The target was a MoaD/ThiS family protein from Thermaerobacter.

Target sequence: MQFRVRLGPDLARAAGVPVAVVEAPIETTVEQILLRLGEDYPALREALSTALLVAGGRVLGRREVVPAGVDLALLQPMAGGQGGG

Starting binder sequence: SFLFVSFGFEDFDPKQAKRIFKIIKQNLDFMEQENPSSELLLEKMDKLKKKLKDVKKAIKEGKIKNKEDIRRQLQQVLMLYEEVIEVNEEAEQQ

Modelled complex:
């Protein structure tokens, strides 16, 4: 199953695409999606440790199963040393 | 307490909402530095910017301080953010 994750402008430049596509099973959690994003797009790995996955005006929980067929967006802290902690 | 549908509201932390507002503002500032030319994108960015300003002011003045009000404002801000990056993606493909 393909999950489409819309990237903010900073991450889109880092990944080279405005939308990242991840193949994952139907019952995949947010945490697992972020892991696969980092595997498929290594340039995003550092940012993904602090990134939030957003859908329908809400932040999805890390252990929440990602709903099928929804538009996903990443929200991450901008190039901040404090996020790298 | 009632469970809210959608994102574990019983774990909601108002300090995290303020952090999310700050992160969204940083992303918006980055986009403004790019001097976008799309009228629709500029409209959506301005709407989000005004919303963030209003929410920040309301929190400072003590007009919103309970958990439910902050959650509602966060939801509205996130929906506007989603619109902005969707329109930005479309504008960059032209």
């Amino acid at each position: 199953m393909q999950f489409r994750v819309r990237l903010g402008p900073d991450l889109a430049r880092a990944a080279g695409v405005p939308v990242a596509v991840v193949e994952a099973p139907i019952e995949t959690t947010v945490e697992q999606i972020l892991l696969r994003l980092g595997e498929d797009y290594p340039a995003l790995r550092e940012a993904l440790s602090t990134a939030l996955l957003v859908a329908g005006g809400r932040v999805l929980g890390r252990r929440e199963v990602v709903p099928a067929g929804v538009d996903l967006a990443l929200l991450q802290p901008m190039a901040g040393g404090q996020g790298g902690g | 307490s009632f469970l809210f549908v959608s994102f574990g509201f019983e774990d909601f932390d108002p300090k995290q909402a303020k952090r999310i507002f700050k992160i969204i503002k940083q992303n918006l500032d980055f986009m403004e530095q790019e001097n976008p030319s799309s009228e629709l994108l500029l409209e959506k960015m301005d709407k989000l910017k005004k919303k963030l300003k209003d929410v920040k002011k309301a929190i400072k003045e003590g007009k919103i301080k309970n958990k439910e009000d902050i959650r509602r404002q966060l939801q509205q801000v996130l929906m506007l953010y989603e619109e902005v990056i969707e329109v930005n993606e479309e504008a960059e493909q032209q």

All structures and binding outcomes here are computed predictions, untested by experiment.

## Round 1: Leu78 and Tyr81

Leu78Ile + Tyr81Lys changed the binder's third helix. Leu78 had rested against target Val54, Gly57 and Arg58, while Tyr81 touched target Leu75 and hydrogen-bonded to the Leu74 backbone. The predicted consequence was much weaker binding, and the starting design remained the current lead. The variant could not be placed reliably on the target. Branching near the backbone at 78, or a charge on a hydrophobic patch at 81, may have been responsible.

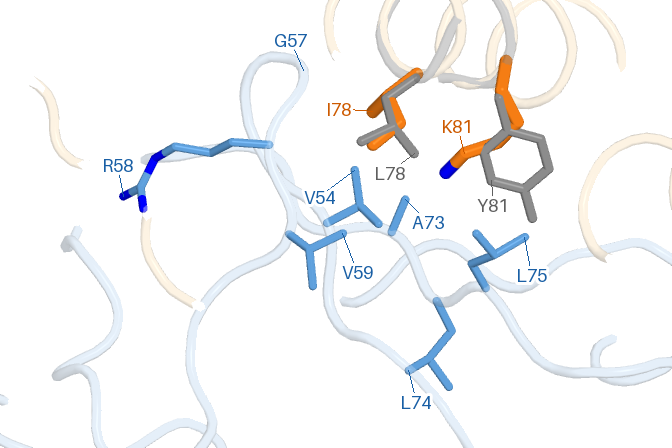
Leu78Ile + Tyr81Lys laid onto the earlier pose near target Val54, Gly57 and Leu75, with old side chains gray, new ones orange and target residues blue. Here and below, any dashes link polar atoms that lie close in one sampled model; a bond that most other predictions lack is treated as absent in the text.

## Round 2: Met79 and Glu89

Met79Lys + Glu89Ser also altered the third helix. Met79 had grazed target Gly56 and Gly57, and Glu89 had formed a salt bridge with target Arg6 while contacting Pro18 and Val19. The pair improved modelled binding and became the current lead. Lys79 settled against Gly57, Ser89 hydrogen-bonded to Arg6, and binder Leu78 reached target Val59. The salt bridge was apparently replaceable, though neither swap could be credited alone.

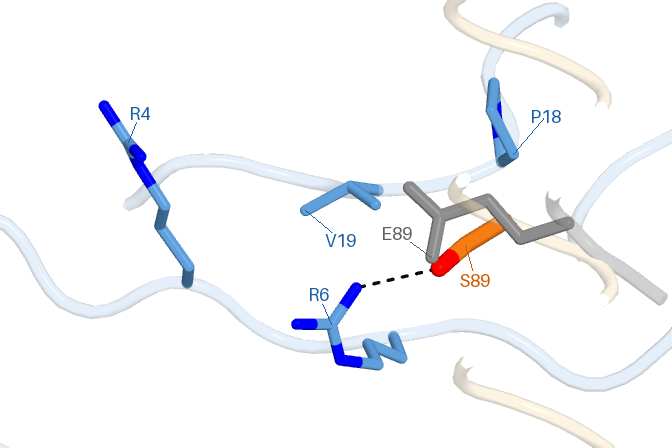
Glu89Ser beside target Arg4, Arg6, Pro18 and Val19.

## Round 3: Phe7 and Glu90

Phe7Gly + Glu90Tyr replaced a binder loop residue with no lasting target contact and a helix residue that only brushed target Arg6. Predicted affinity stayed about the same, and the lead was kept. Gly7 remained unengaged and Tyr90 likewise brushed Arg6, suggesting that both positions were peripheral.

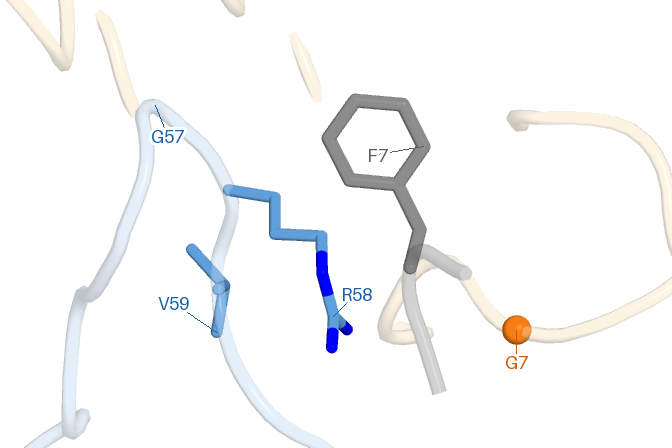
Phe7Gly near target Gly57, Arg58 and Val59.

## Round 4: Gly8 and Lys79

Gly8Asn + Lys79Thr changed binder residues that had, respectively, skimmed target Gly61 and lain against target Gly57. The computed effect on binding was negligible, and neither swap was retained. Asn8 made no stable contact and Thr79 scarcely reached Gly57, so the lysine's packing probably contributed little.

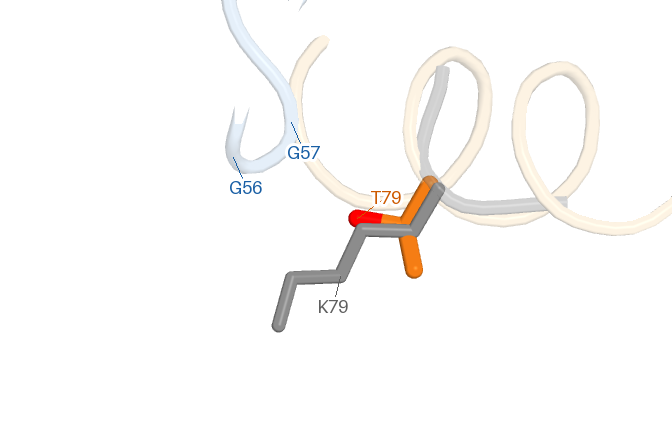
Lys79Thr beside target Gly56 and Gly57.

## Round 5: Glu82 and Glu90

Glu82Ile + Glu90Gly removed two binder carboxylates. Glu82 had contacted target Val54 and Ala55 and hydrogen-bonded to the backbone of Gly56 and Gly57; Glu90 had grazed target Arg6. The pair impaired predicted binding and was dropped. The binder shifted, Ile82 only skimmed target Val54 and Ala73, Gly90 lost contact, and binder Tyr81 lost its hydrogen bond. An isoleucine side chain cannot accept bonds from the glycine loop, a likely cause, although glycine at 90 may also have loosened the helix.

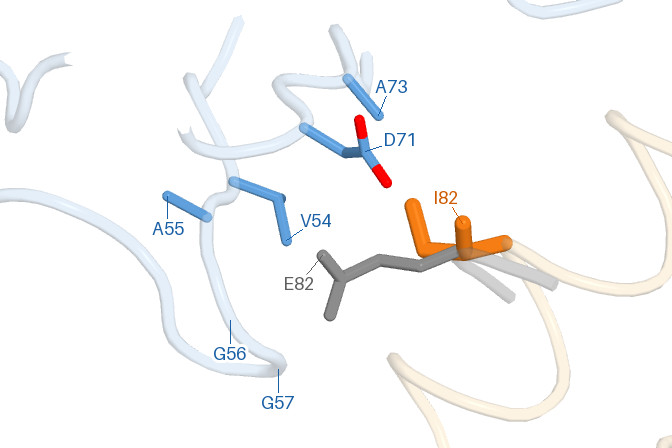
Glu82Ile beside target Val54, Ala55, Gly56 and Gly57.

## Round 6: Ile23 and Ile24

Ile23Arg + Ile24Thr changed the binder's first helix, where both isoleucines had leaned on target Leu75, and Ile23 also on Pro77. Predicted affinity fell sharply, and the lead stood. In a displaced pose, Arg23 formed a salt bridge with target Asp10 and touched Met78 and Ala79, while Thr24 disengaged. Binder Gln26 and Asn27 lost target Met78. Uncovering the hydrophobic Leu75 at both positions probably outweighed the new charge pair.

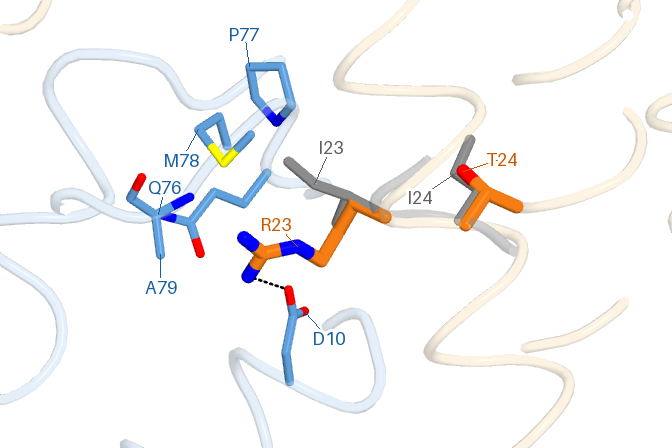
Ile23Arg + Ile24Thr near target Asp10, Pro77 and Met78, with the old binder laid onto the new pose.

## Round 7: Phe2 and Phe7

Phe2Asn + Phe7Lys replaced two binder loop aromatics, neither in persistent contact with the target. Modelled binding held, and the lead was unchanged. The polar replacements also stayed clear, consistent with this loop lying outside the interface.

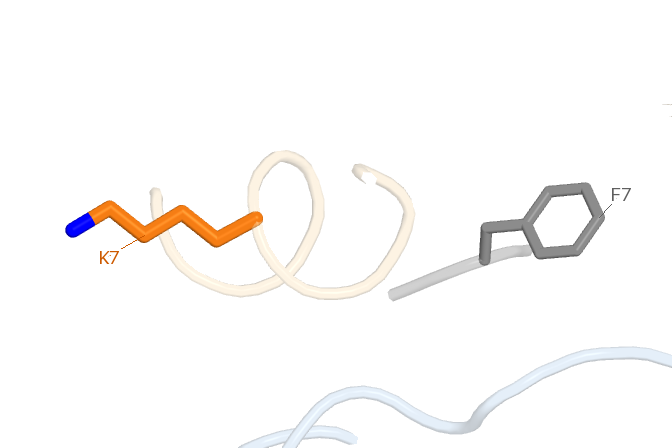
Phe7Lys, with the old binder laid onto the new pose and no target residue close enough to draw.

## Round 8: Leu78 and Glu82

Leu78Gly + Glu82Phe removed the binder leucine covering target Val54 and Gly57 through Val59, and the glutamate bonded to the Gly56 and Gly57 backbone. The pair severely impaired predicted binding and was discarded. The binder moved, leaving Gly78 with faint contacts and Phe82 against target Asp71, Leu72 and Ala73. New contacts elsewhere on the helix apparently could not make up for the lost leucine packing and glutamate hydrogen bonds.

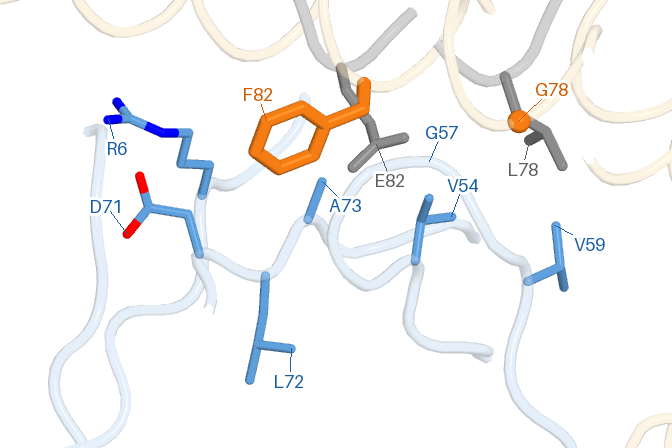
Leu78Gly + Glu82Phe near target Val54, Gly57, Asp71 and Ala73.

## Round 9: Phe2 and Gly8

Phe2Trp + Gly8Pro altered the binder loop, where Phe2 had no consistent contact and Gly8 brushed target Gly61. Predicted affinity was essentially unchanged, and the lead was kept. Neither new residue engaged the target, so added bulk and rigidity seemed to offer nothing here.

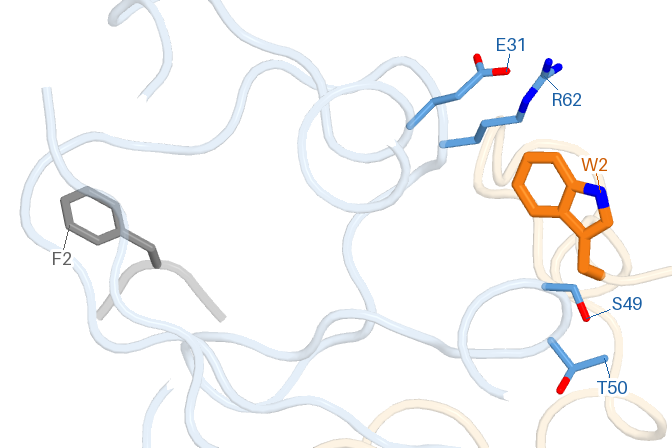
Phe2Trp near target Ser49, Thr50 and Arg62, with the old binder laid onto the new pose.

## Round 10: Ile85 and Glu92

Ile85Val + Glu92Lys changed third-helix binder residues that had rested on target Arg6 and Pro18, respectively. The predicted result was far poorer binding, and both swaps were dropped. No dependable pose emerged. Valine may have been too short to pack well, or lysine unfavorable near the target's arginines.

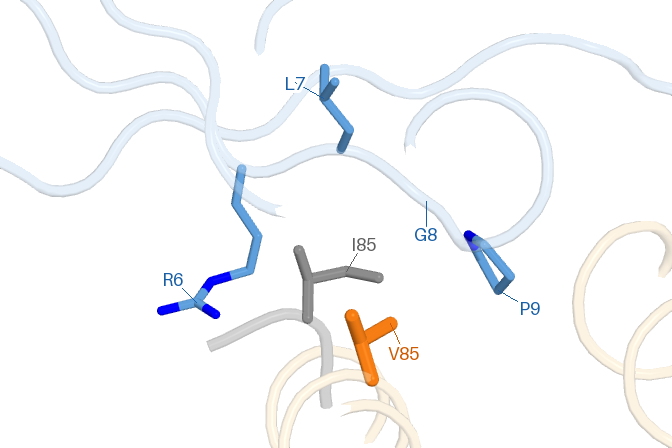
Ile85Val near target Arg6, Leu7, Gly8 and Pro9.

## Round 11: Phe9 and Tyr81

Phe9Gln + Tyr81Phe replaced an unengaged binder loop residue and the tyrosine that touched target Leu74 and Leu75 and hydrogen-bonded to the Leu74 backbone. The pair left modelled binding about level and was not adopted. Gln9 stayed unengaged, while Phe81 kept the Leu75 contact without the hydrogen bond. The ring therefore seemed more important than its hydroxyl, although a new bond from binder Gln26 to the target Met78 backbone may have compensated.

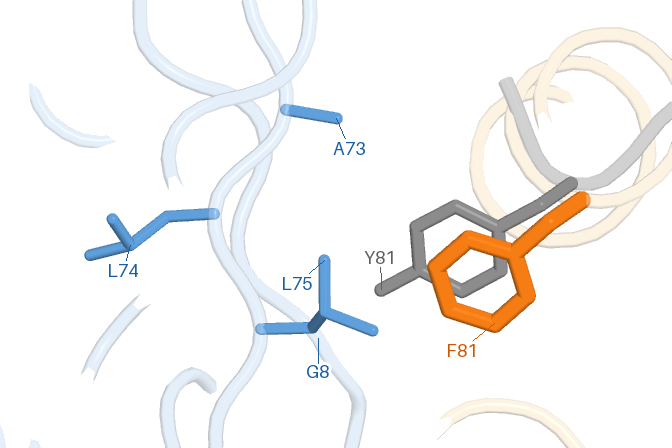
Tyr81Phe beside target Ala73, Leu74 and Leu75.

## Round 12: Phe2 and Asn27

Phe2Leu + Asn27Asp changed a binder loop residue free of stable contacts and a first-helix asparagine that hydrogen-bonded to the target Gln76 backbone and touched Met78. Predicted affinity went down, and the lead stood. The pose shifted, Leu2 stayed clear, Asp27 only grazed target Gly8 and Pro9, and binder Phe30 lost target Met78. Since position 2 had tolerated other swaps, the likelier cause in this design was aspartate's inability to donate a side-chain hydrogen bond.

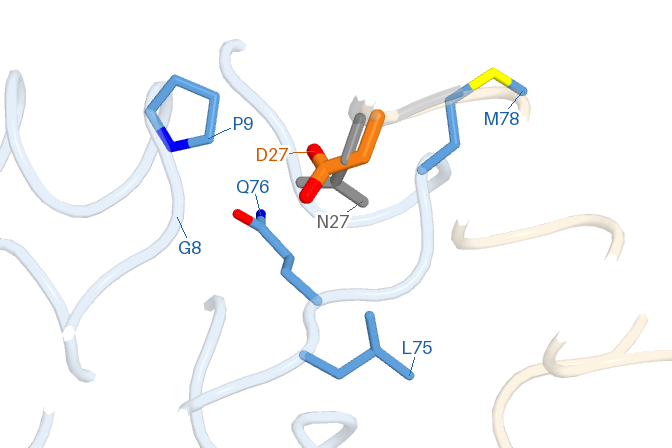
Asn27Asp near target Gly8, Pro9, Gln76 and Met78.

## Round 13: Phe7 and Phe9

Phe7Ile + Phe9Leu made two binder loop residues aliphatic; neither had held a target contact. The computed outcome was similar binding, and the lead was retained. Ile7 just reached target Arg58 and Leu9 remained unengaged, probably too little contact to matter.

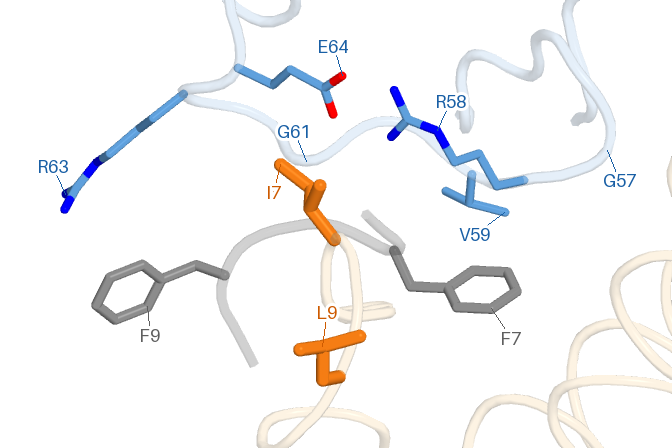
Phe7Ile + Phe9Leu near target Gly57, Arg58, Val59 and Gly61.

## Round 14: Ile23 and Ile85

Ile23Arg + Ile85Leu changed both contacting helices of the binder. Ile23 had lain against target Leu75 and Pro77, and Ile85 against target Arg6. The pair improved predicted binding and became the current lead. Arg23 hydrogen-bonded to the backbone of target Thr50 and Leu75 and stretched along Leu52 and Leu75 through Met78. Leu85 touched target Leu7 as well as Arg6.

Arginine offers both a long aliphatic stem and a hydrogen-bonding tip. The contrast with round 6 suggested that it needed Ile24 beside it, although Leu85 could also account for the gain.

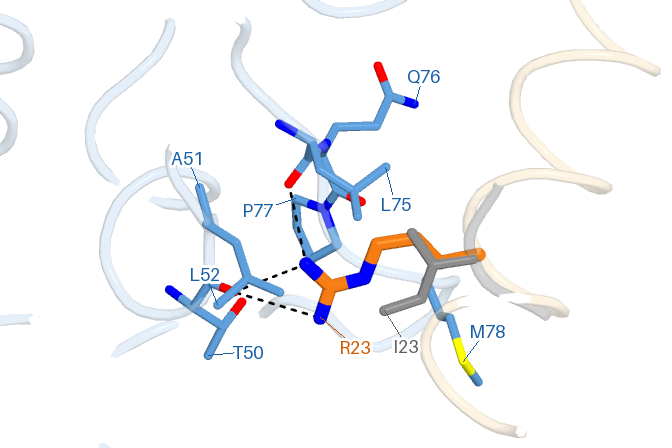
Ile23Arg beside target Thr50, Leu52, Leu75 and Pro77.

## Round 15: Arg23 and Glu86

Arg23Tyr + Glu86Asp replaced the binder arginine bonded to target Thr50 and Leu75 and shortened a glutamate resting on target Arg6. Predicted affinity decreased, and both swaps were dropped. Tyr23 still contacted target Leu75 through Pro77 but lost both hydrogen bonds and the Leu52 and Met78 contacts. Asp86 gained a salt bridge with Arg6, which apparently did not offset the arginine's lost reach.

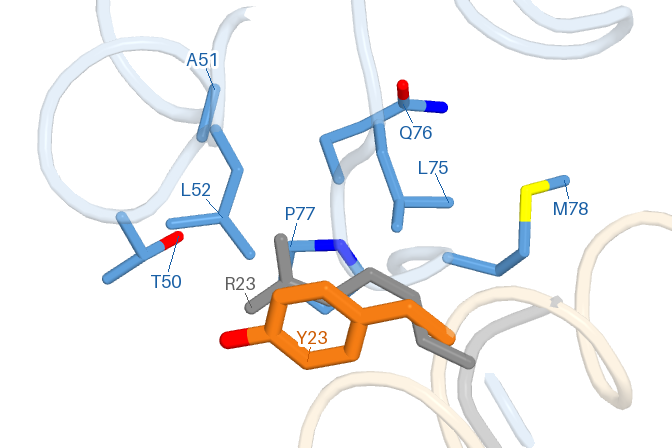
Arg23Tyr beside target Thr50, Leu75, Gln76 and Pro77.

## Round 16: Asn27 and Phe30

Asn27Asp + Phe30Gln changed the binder's first helix, where Asn27 now rested on target Gln76 without its earlier hydrogen bond, and Phe30 on target Asp10. The predicted consequence was stronger binding, and this variant became the current lead. Both new residues contacted target Pro9, and binder Gln16 and Arg19 reached target Pro77, with Arg19 also bonding backbone to backbone with Met78. Arg23 exchanged its earlier hydrogen bonds for one to the target Gln76 backbone and a salt bridge with Asp10.

Unlike in round 12, position 27 had no hydrogen bond to lose. The gain may have come from the rearranged helix contacts rather than the aspartate itself, which sat near the like charge of Asp10.

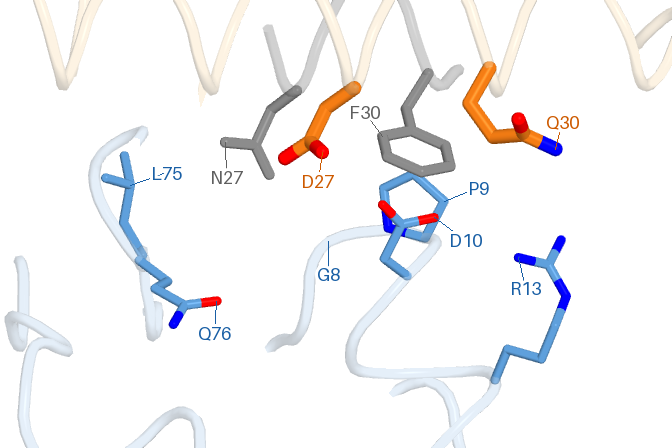
Asn27Asp + Phe30Gln near target Pro9, Asp10 and Gln76.

## Round 17: Arg23 and Met31

Arg23Glu + Met31Ser reversed the charge of the binder residue that paired with target Asp10 and lay along Leu75 through Met78, and shortened a methionine touching target Pro9. The pair greatly impaired modelled binding and was discarded. No trustworthy pose was obtained. Repulsion from Asp10 was a plausible cause, as was lost packing on Pro9.

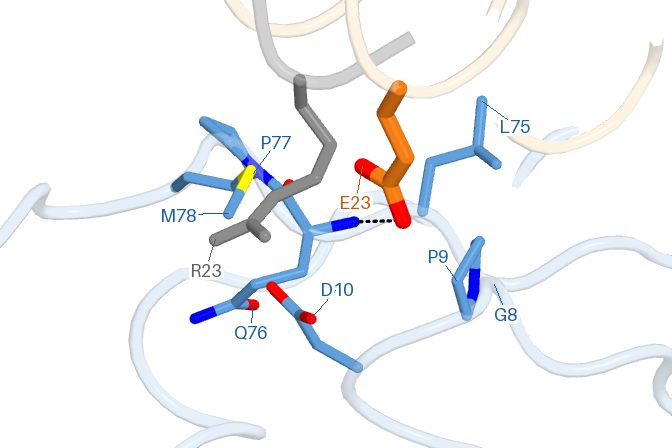
Arg23Glu near target Asp10, Leu75, Gln76 and Met78.

## Final design and target preferences

The best design, from round 16, carried Ile23Arg + Asn27Asp + Phe30Gln + Met79Lys + Ile85Leu + Glu89Ser. It was predicted to bind far better than the start, with a confidently modelled interface.

Final binder sequence: SFLFVSFGFEDFDPKQAKRIFKRIKQDLDQMEQENPSSELLLEKMDKLKKKLKDVKKAIKEGKIKNKEDIRRQLQQVLKLYEEVLEVNSEAEQQ

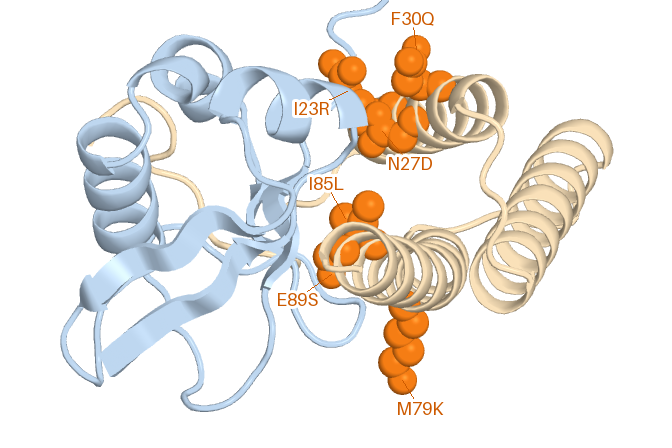
The final complex, with the target pale blue, the binder pale orange and side chains that differ from the start as orange spheres.

The predictions favored two helices combining hydrophobic packing with hydrogen bonds to the target backbone, though paired swaps left individual contributions uncertain. On the binder's first helix, they favored Arg23 along target Leu75 through Met78 and near Asp10, with hydrophobic Ile24 on Leu75 and Met31 on Pro9. Asp27 helped only in a design that also carried Arg23, Gln30 and Leu85.

On the third helix, they favored Leu78 over target Val54, an aromatic ring at 81 against Leu75, Glu82 bonding to the Gly56 and Gly57 backbone, and Leu85 against Arg6 and Leu7. Binder positions 2, 7, 8 and 9 were permissive, and 79 and 89 tolerated short polar residues. The predictions argued against variants that shrank the hydrophobic anchors, put lysine at 81, made 82 nonpolar, or replaced Arg23 with tyrosine or glutamate.